The target is a flavin reductase from Micromonosporaceae, possibly just one domain of it.

Target sequence: MSLHVPTRPSWACAGCGHAWPCSDSRQQLTIEYADARVSLSIYLATNMVEAMTDLPAGHGGDLRWRFLGWL

Starting antibody Fv, numbered sequentially along each chain: VH: EVQLVESGGGLVQPGRSLTLSCGASGFTFSDYRMHWVRQAPGKGLEWVSGISRNGLLAGYADSVKGRFIISRDNAKNSLYLHMRSLTAEDTALYYCAKDGGDGSTHGNVLEYWGQGTLVTVSS VL: QSVLTQPPSVSAAPGQKVAISCSGSTSNIGNGYVSWYQQFPGTAPKLLLYDNNKRPSGIPDRFSGSKSGTSATLGITGLQTGDEAVYFCSTEDDIYGHPLFGGGTKLTVL

Computed backbone of the complex, before any changes:
């Protein structure tokens, strides 16, 4: 099982270097959180809030499309 | 066969509003994110907006944020773009595009495009 | 203008090969996946390549893609007059995940 988790402060994926959530992490999280969509949303929103402190504030700091728009 | 048919374009005066529609068929509409992309006459492509599978989250380009609203009606297999406060810079052919991802893996690949609907903003 | 920079035009003779470049930064091409679109005059864009180098069904293998660092390249071999089109690169920014397009490259086959 590959570790497709975010690194800080860049929020690049530790496993592949792409912006997290990367394609692999989305696939793995979908499987891991099958039948637990609310828990997945909370996990991603928590990471989004953490990312707001590390990443630039462009677009009003709105990271929702990146972190939650793929659900 | 995937089909995307845009409608609602036309000639409008600056400051006015317009709503574009896109009818989709040939795939399970609710499984895929959808996008609007525009192309000014003789110019390149500009992503305008995207919307999540269930319609609850949207992304917008800076140039349209606060003026445009994307929405979808999964029961009608329809995508919409509500445009307010139009200016000459909004003049373009507007394409409806289907995201290639199944919504849980890879996305932002615009797999299928409609033929577009022309919006002209002019006095 | 475009965050992704492409040459405005390239040309080559039938049967030859051509490379179309797309230059960006770490925050887009470096960290993202690259797609390419083909647009003939008067028609909508068509997906040509995705995930840097993958071809959808129906795209011949003479179209290829690569990515190195902050640049991507579309390669076309065995050029045909029917390949005359505008070619756009695309990726996403690594902050907001918004699609970005290059300015387009007009290919002339002469």
């Amino acid at each position: 099982m590959s570790l497709h988790v975010p690194t800080r402060p860049s929020w690049a994926c530790a496993g592949c270097g792409h912006a997290w959530p990367c394609s692999d992490s989305r696939q793995q999280l979908t499987i891991e959180y099958a039948d637990a969509r609310v828990s997945l949303s909370i996990y991603l929103a928590t990471n989004m809030v953490e990312a707001m402190t590390d990443l630039p504030a462009g677009h009003g700091g709105d990271l929702r499309w990146r972190f939650l728009g793929w659900l | 066969e995937v089909q995307l048919v845009e409608s609602g374009g036309g000639l409008v005066q600056p400051g006015r509003s317009l709503t574009l529609s896109c009818g989709a068929s040939g795939f399970t509409f609710s499984d895929y994110r959808m996008h609007w992309v525009r192309q000014a006459p003789g110019k390149g492509l500009e992503w305008v907006s995207g919307i999540s599978r269930n319609g609850l989250l949207a992304g917008y380009a800076d140039s349209v944020k606060g003026r445009f609203i994307i929405s979808r009606d999964n029961a009608k297999n329809s995508l919409y773009l509500h445009m307010r406060s139009l200016t000459a810079e909004d003049t373009a052919l507007y394409y409806c595009a289907k995201d290639g991802g199944d919504g849980s893996t890879h996305g932002n690949v615009l797999e299928y495009w409609g033929q577009g609907t022309l919006v002209t903003v002019s006095s | 203008q475009s965050v992704l920079t492409q040459p405005p035009s390239v040309s080559a003779a039938p049967g030859q090969k051509v490379a179309i470049s797309c230059s960006g930064s770490t925050s887009n091409i470096g960290n993202g996946y690259v797609s390419w679109y083909q647009q003939f005059p008067g028609t909508a864009p068509k997906l040509l390549l995705y995930d840097n180098n993958k071809r959808p069904s129906g795209i011949p293998d003479r179209f290829s893609g690569s990515k190195s660092g902050t640049s991507a390249t579309l390669g076309i071999t065995g050029l045909q007059t029917g390949d005359e089109a505008v070619y756009f690169c695309s990726t996403e920014d690594d902050i907001y995940g918004h699609p970005l397009f290059g300015g387009g490259t007009k290919l002339t086959v002469l």

All structures and binding outcomes here are computed predictions, with no affinity measurements behind them.

The first round combines heavy R53S and light G32R. Heavy R53 rests against target L71, near the like-charged R37, and light G32 grazes target H18. The calculation strongly disfavors the pair, so the start remains the working design. The serine hardly reaches L71, and the new arginine sits near target R26 and R66. Lost packing and charge repulsion could both contribute.

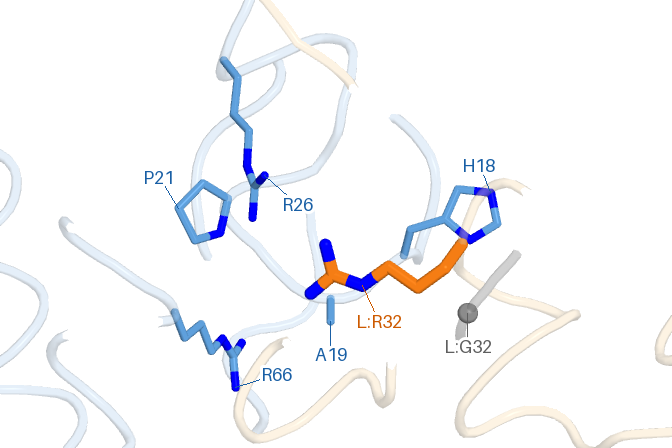
Light G32R beside target H18, R26 and R66, with the old side chain gray, the new one orange and target residues blue. Each close-up shows one of several predicted models, with close polar atoms joined by dashes; the description keeps to bonds found in a majority of the models.

Light N31S and I95T come next. N31 hydrogen-bonds to target A19, backbone to backbone, while I95 lies against target L55 and P56 and bonds through its backbone to R66. This variant ranks far lower and is dropped. S31 leans on H18 instead of bonding to A19, and T95 keeps the R66 bond without the nonpolar contacts. Either loss may matter.

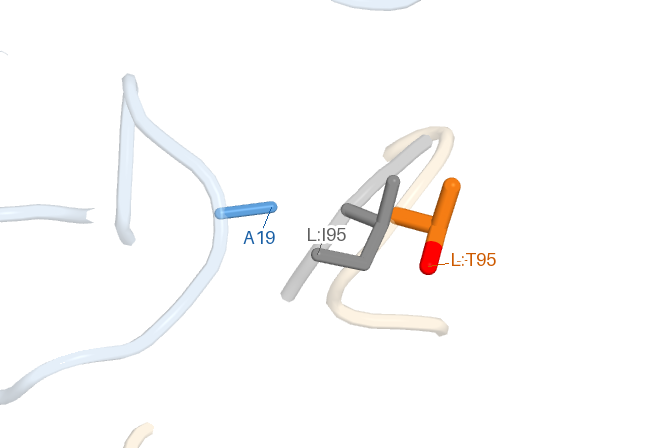
Light I95T near target A19, with the old binder laid onto the new pose.

Heavy G50L and T105L replace residues at the edge of contact, G50 with target W65 and T105 with target S23 and R26. By the model, the result is far less likely to bind, and it is discarded. No reliable pose emerges, so contacts cannot explain the outcome.

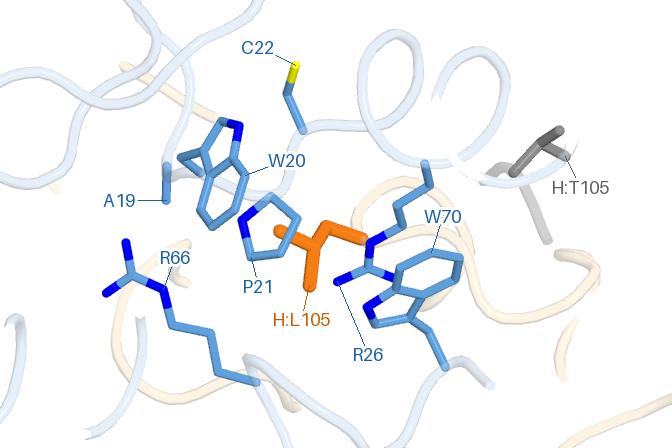
Heavy T105L near target P21, R26 and W70, with the variant laid onto the earlier design's pose.

Light G97A adds a methyl group to a CDR-L3 residue whose backbone bonds to target W65. The ranking is about level, and the working design stays. Alanine keeps the bond and touches target R66, suggesting room for a side chain but little gain from one so small.

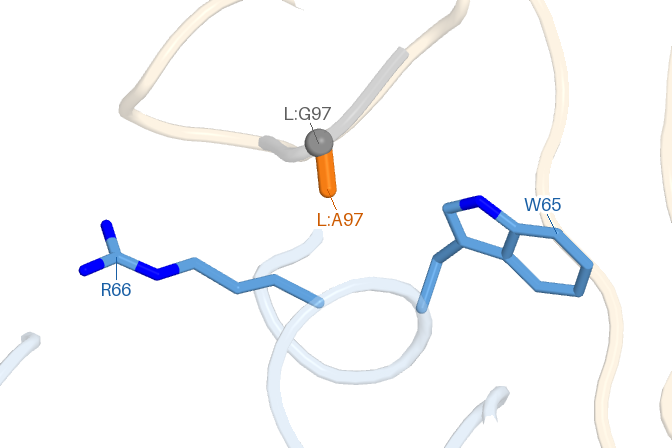
Light G97A with target W65 and R66.

The next round pairs light Y33Q with D94E. Y33 lies against target H18, and the backbone of D94 bonds to target R66. The pair is predicted to bind more weakly and is not kept. Q33 hydrogen-bonds to H18 and E94 retains the R66 bond, but light H98 loses target W65. A polar bond may be a poor substitute for the aromatic ring.

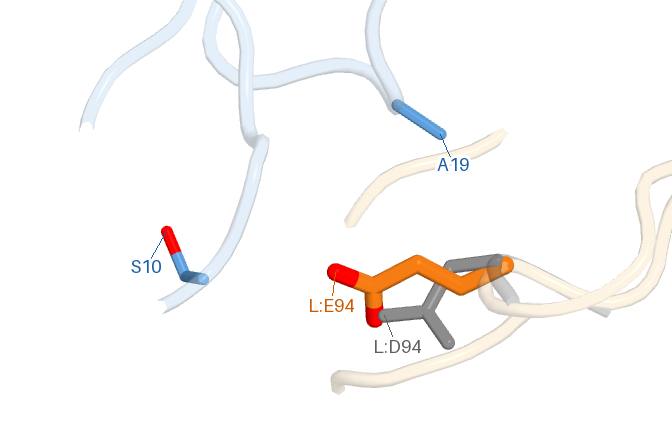
Light D94E with target S10 and A19.

Heavy R33Q is tried with heavy S104P. R33 contacts target W65 and W70 near the like-charged R26, while S104 touches target T30 and shares a backbone bond with Q27. The calculation has no clear preference, and neither change is adopted. Q33 keeps W65 and bonds to the backbone of target G69, and P104 makes no lasting contact. Relief of repulsion may offset the lost contacts.

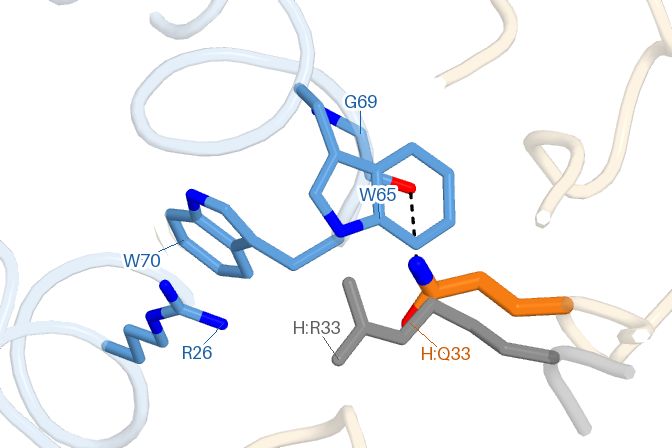
Heavy R33Q among target R26, W65, G69 and W70.

Heavy G50R and N108D put charges at two positions that only skim target W65. The variant ranks lower and is set aside. Both new residues contact W65, and R50 forms a salt bridge with target D62. However, the pose shifts, separating heavy H35 from W65 and light D94 from target R66. The new contacts seem to come at the expense of the original fit.

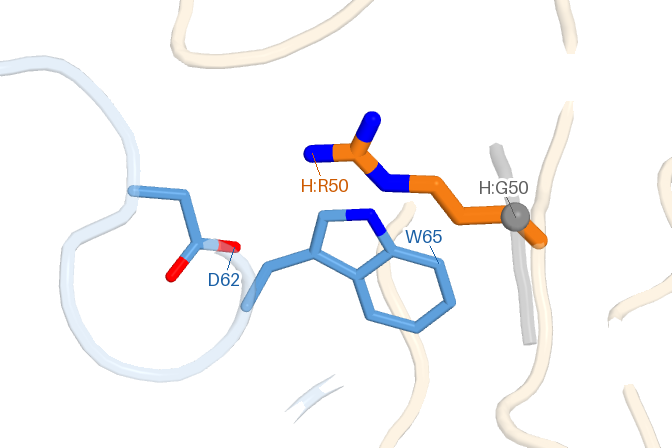
Heavy G50R with target D62 and W65.

In the following round the changes are heavy L57K and light N31E. L57 nestles against target R64, L68 and G69, and N31 has its backbone bond to target A19. Predicted binding is much weaker, so both are dropped. K57 retains only L68, and the backbone of E31 bonds to target H18 instead. Lysine probably suits this largely nonpolar patch poorly, though its effect is not isolated.

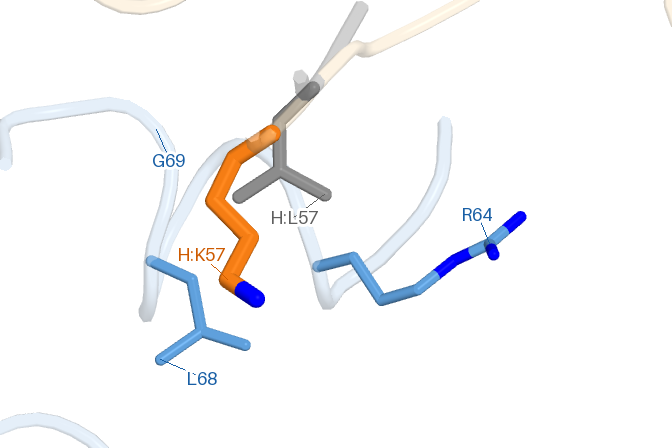
Heavy L57K against target R64, L68 and G69.

Light N31Q and G97A alter residues whose backbones bond to target A19 and W65, respectively. The calculation favors this pair, which becomes the working design. Q31 keeps the A19 bond, adds one to target H18 and fits against both residues, while A97 again touches target R66. Since G97A alone was neutral, the longer amide is the likely source of the gain, alone or in concert with the alanine.

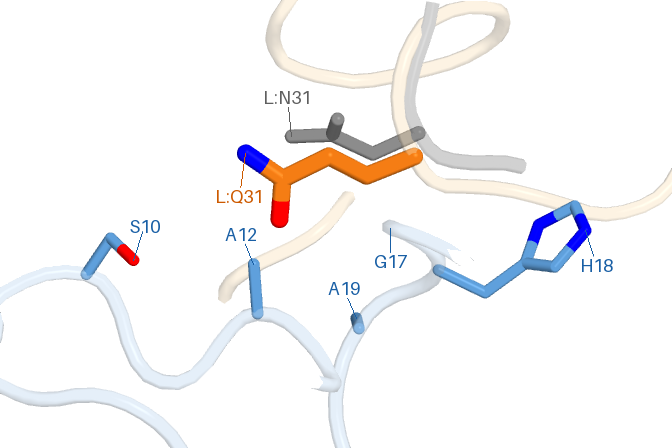
Light N31Q beside target G17, H18 and A19.

Heavy L57F is then combined with heavy S104P. In the working design, L57 contacts target R64 and L68, and S104 just brushes target S23 and Q27. The variant is predicted to bind more tightly, and both changes are carried forward. F57 spans target L68 and L71, and heavy R53 gains a backbone bond with L71. P104 has no stable contact, but the backbone of neighboring T105 now bonds to target R26. The ring plausibly suits the leucines and proline may shape CDR-H3, but their contributions cannot be separated.

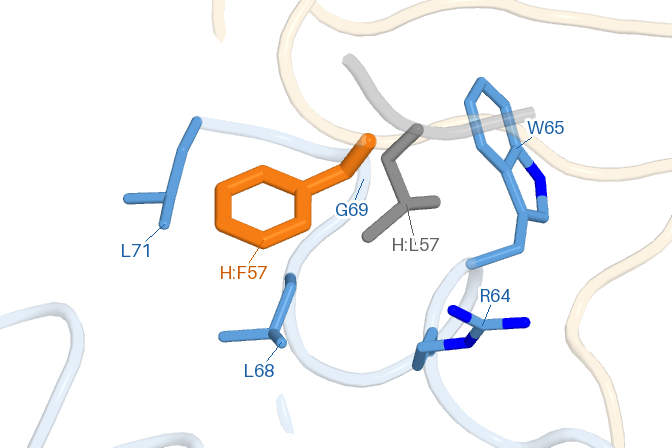
Heavy L57F with target R64, L68 and L71.

Heavy G107P changes a CDR-H3 glycine that lightly touches target R26. By the model, this design is less likely to bind, so glycine stays. P107 is just as peripheral, but heavy P104 now meets target R26 and Q27, and heavy T105 loses its R26 bond. The added constraint may bend the loop unfavorably.

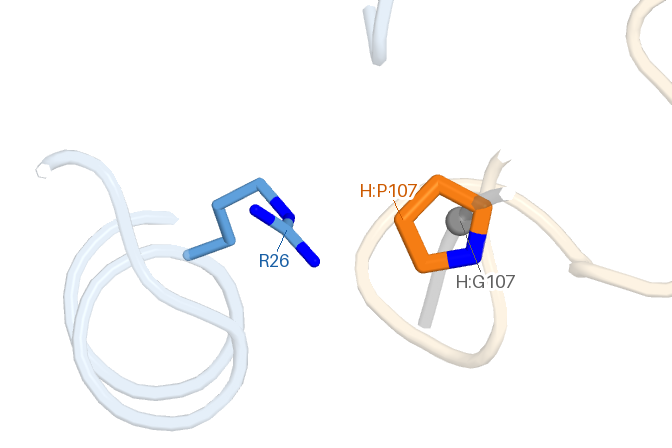
Heavy G107P near target R26.

Heavy R33Q returns on its own. Here R33 contacts target W65 and W70, bonds to the backbone of G69 and lies near R26. The ranking is essentially unchanged, and arginine is retained. Glutamine keeps only W65, so removing the like charge may again balance the lost contacts.

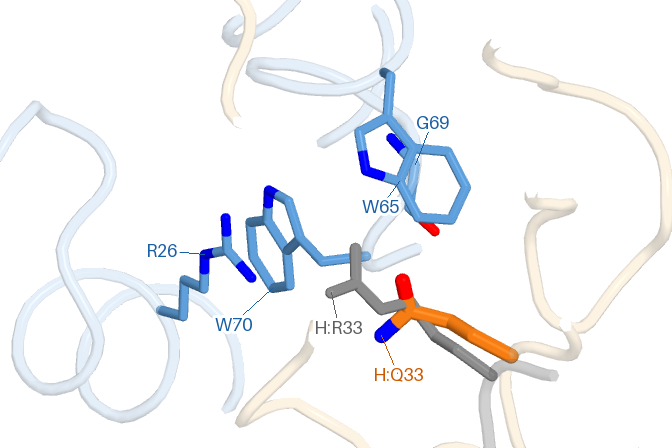
Heavy R33Q with target R26, W65, G69 and W70.

Another round enlarges two CDR-H2 residues with heavy G50N and F57W. G50 grazes target W65, and F57 covers target L68 and L71. The pair is heavily disfavored by the calculation and is discarded. N50 presses against W65 as heavy H35 loses it. W57 contacts target R64, L68 and G69, and neither it nor heavy R53 holds L71. Crowding at W65 or the loss of L71 could be responsible.

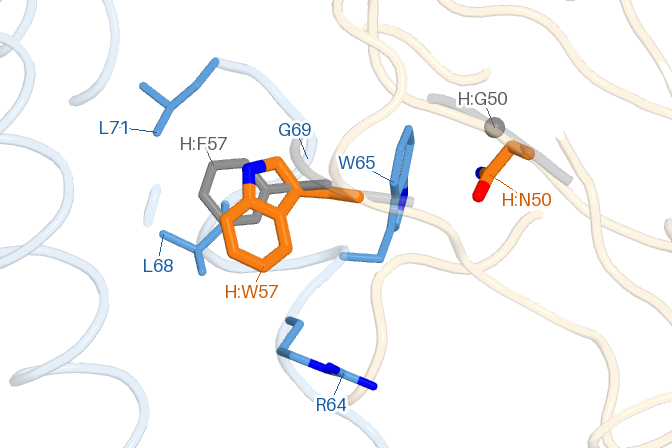
Heavy F57W and G50N around target R64, W65, L68 and L71.

Light G32N and D94H follow. G32 is at the fringe of target H18, and D94 bonds through its backbone to target R66. Predicted binding is about the same, leaving the working design as it is. N32 only skims H18 and A19, and H94 preserves the R66 bond, as expected for an interaction that does not use the side chain.

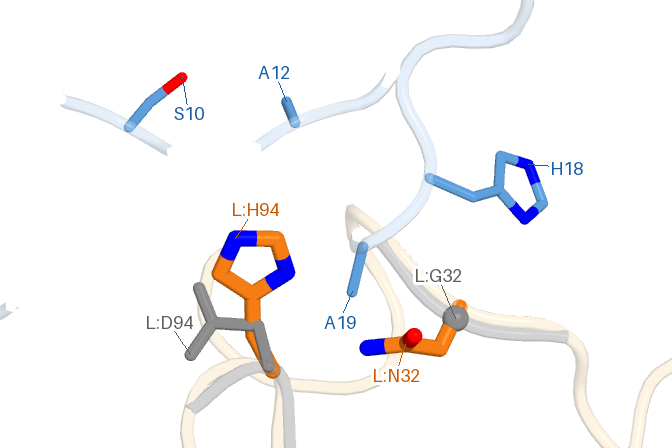
Light D94H and G32N near target S10, H18 and A19.

Light Y33S is paired with D94V. Y33 now both rests on target H18 and hydrogen-bonds to it, while D94 has its backbone link to target R66. The variant ranks lower and is not adopted. V94 keeps that link, but S33 makes no consistent contact, and light I95 and H98 lose target P56 and W65. Removing the ring is a likely cause, although valine may contribute.

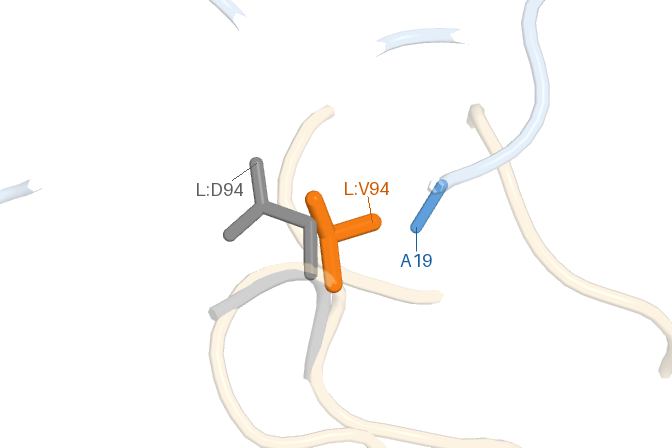
Light D94V near target A19.

Heavy G50L and light Y33N replace the glycine near target W65 and the tyrosine against target H18. The model rates this combination far less likely to bind, and it is dropped. As with the earlier G50L variant, there is no dependable pose to interpret. The shared leucine is a suspect, but it never appears alone.

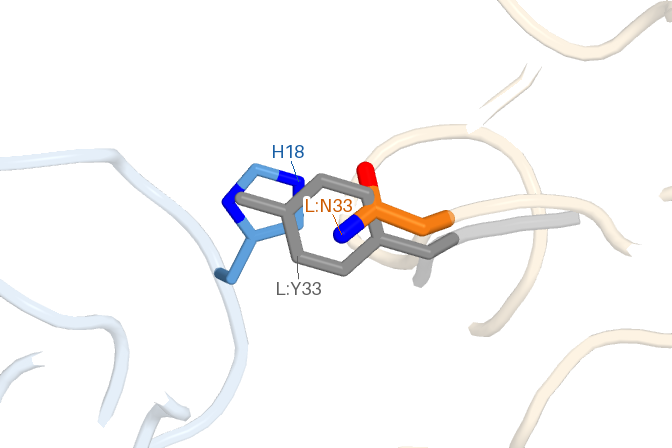
Light Y33N beside target H18, with the variant laid onto the earlier design's pose.

Heavy I51F is tried with heavy F57W. I51 has marginal contact with target W65, and F57 lies across target L68 and L71. The pair ranks about even with the working design and is not kept. F51 stays marginal, while W57 trades L71 for target R64. Tryptophan seems tolerable here, which points to G50N as the likelier problem in the earlier F57W pair.

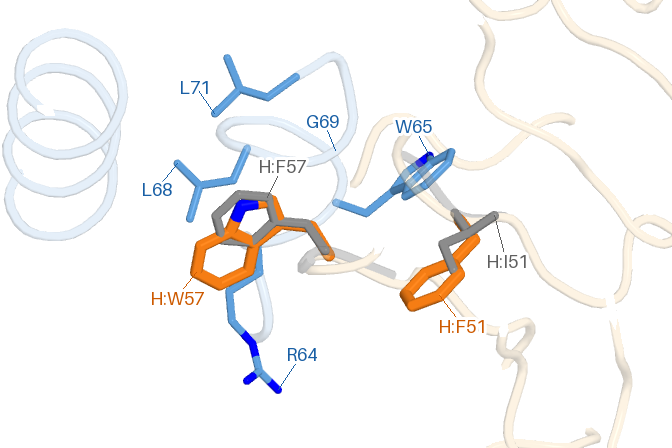
Heavy F57W and I51F near target R64, W65, L68 and L71.

Light A97K lengthens a residue that touches target R66 and bonds through its backbone to target W65. It is predicted to bind more tightly and becomes the working design. Lysine keeps both interactions and reaches target A19, lying against it and bonding to its backbone. Although K97 is near the like-charged target R26, heavy D102 now forms a salt bridge with R26 and a hydrogen bond to target S23. The extra reach and this new pairing probably outweigh the repulsion.

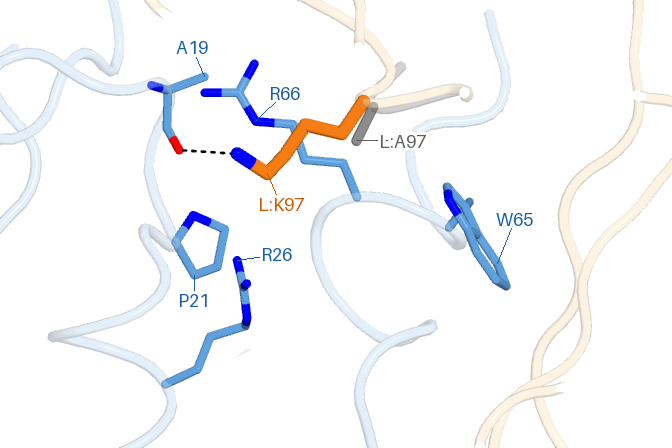
Light A97K among target A19, R26, W65 and R66.

The best design overall carries heavy L57F and S104P with light N31Q and G97K. It ranks far higher than the start, and its interface is predicted with confidence.

Final sequence: VH: EVQLVESGGGLVQPGRSLTLSCGASGFTFSDYRMHWVRQAPGKGLEWVSGISRNGLFAGYADSVKGRFIISRDNAKNSLYLHMRSLTAEDTALYYCAKDGGDGPTHGNVLEYWGQGTLVTVSS VL: QSVLTQPPSVSAAPGQKVAISCSGSTSNIGQGYVSWYQQFPGTAPKLLLYDNNKRPSGIPDRFSGSKSGTSATLGITGLQTGDEAVYFCSTEDDIYKHPLFGGGTKLTVL

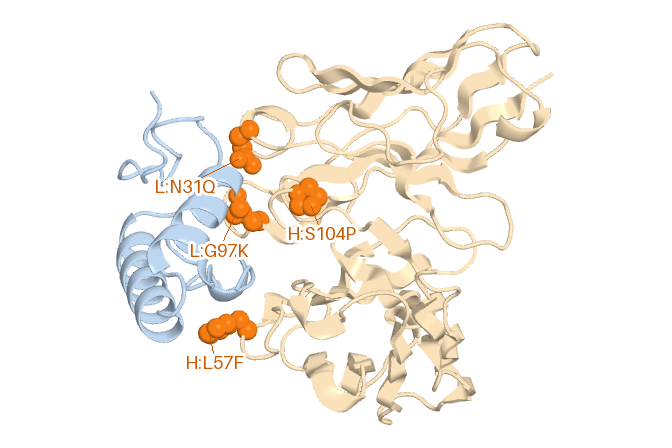
The final complex, with the target pale blue, the binder pale orange and side chains that differ from the start as orange spheres.

The predictions favor a binder that surrounds target W65 with heavy R33, heavy H35 and light H98, although glutamine does about as well at heavy 33. They also favor an aromatic ring at heavy 57 over target L68 and L71, with heavy R53 alongside. At target H18 and A19, the preferred partners are glutamine at light 31, tyrosine at light 33 and the long lysine at light 97. CDR-L3 supplies backbone bonds to target W65 and R66, so light 94 allows some variety, while light I95 and Y96 provide bulk against target P56 and L63. Acidic heavy D102 complements target R26.

The calculations argue against proline at heavy 107. With less certainty, since these changes came in pairs, they also discourage replacing glycine at heavy 50, removing the ring at light 33, shrinking heavy 53 or light 95, and placing lysine at heavy 57 or arginine at light 32. Positive charge near the target's arginines appears acceptable where the side chain also makes useful contacts, as light K97 does.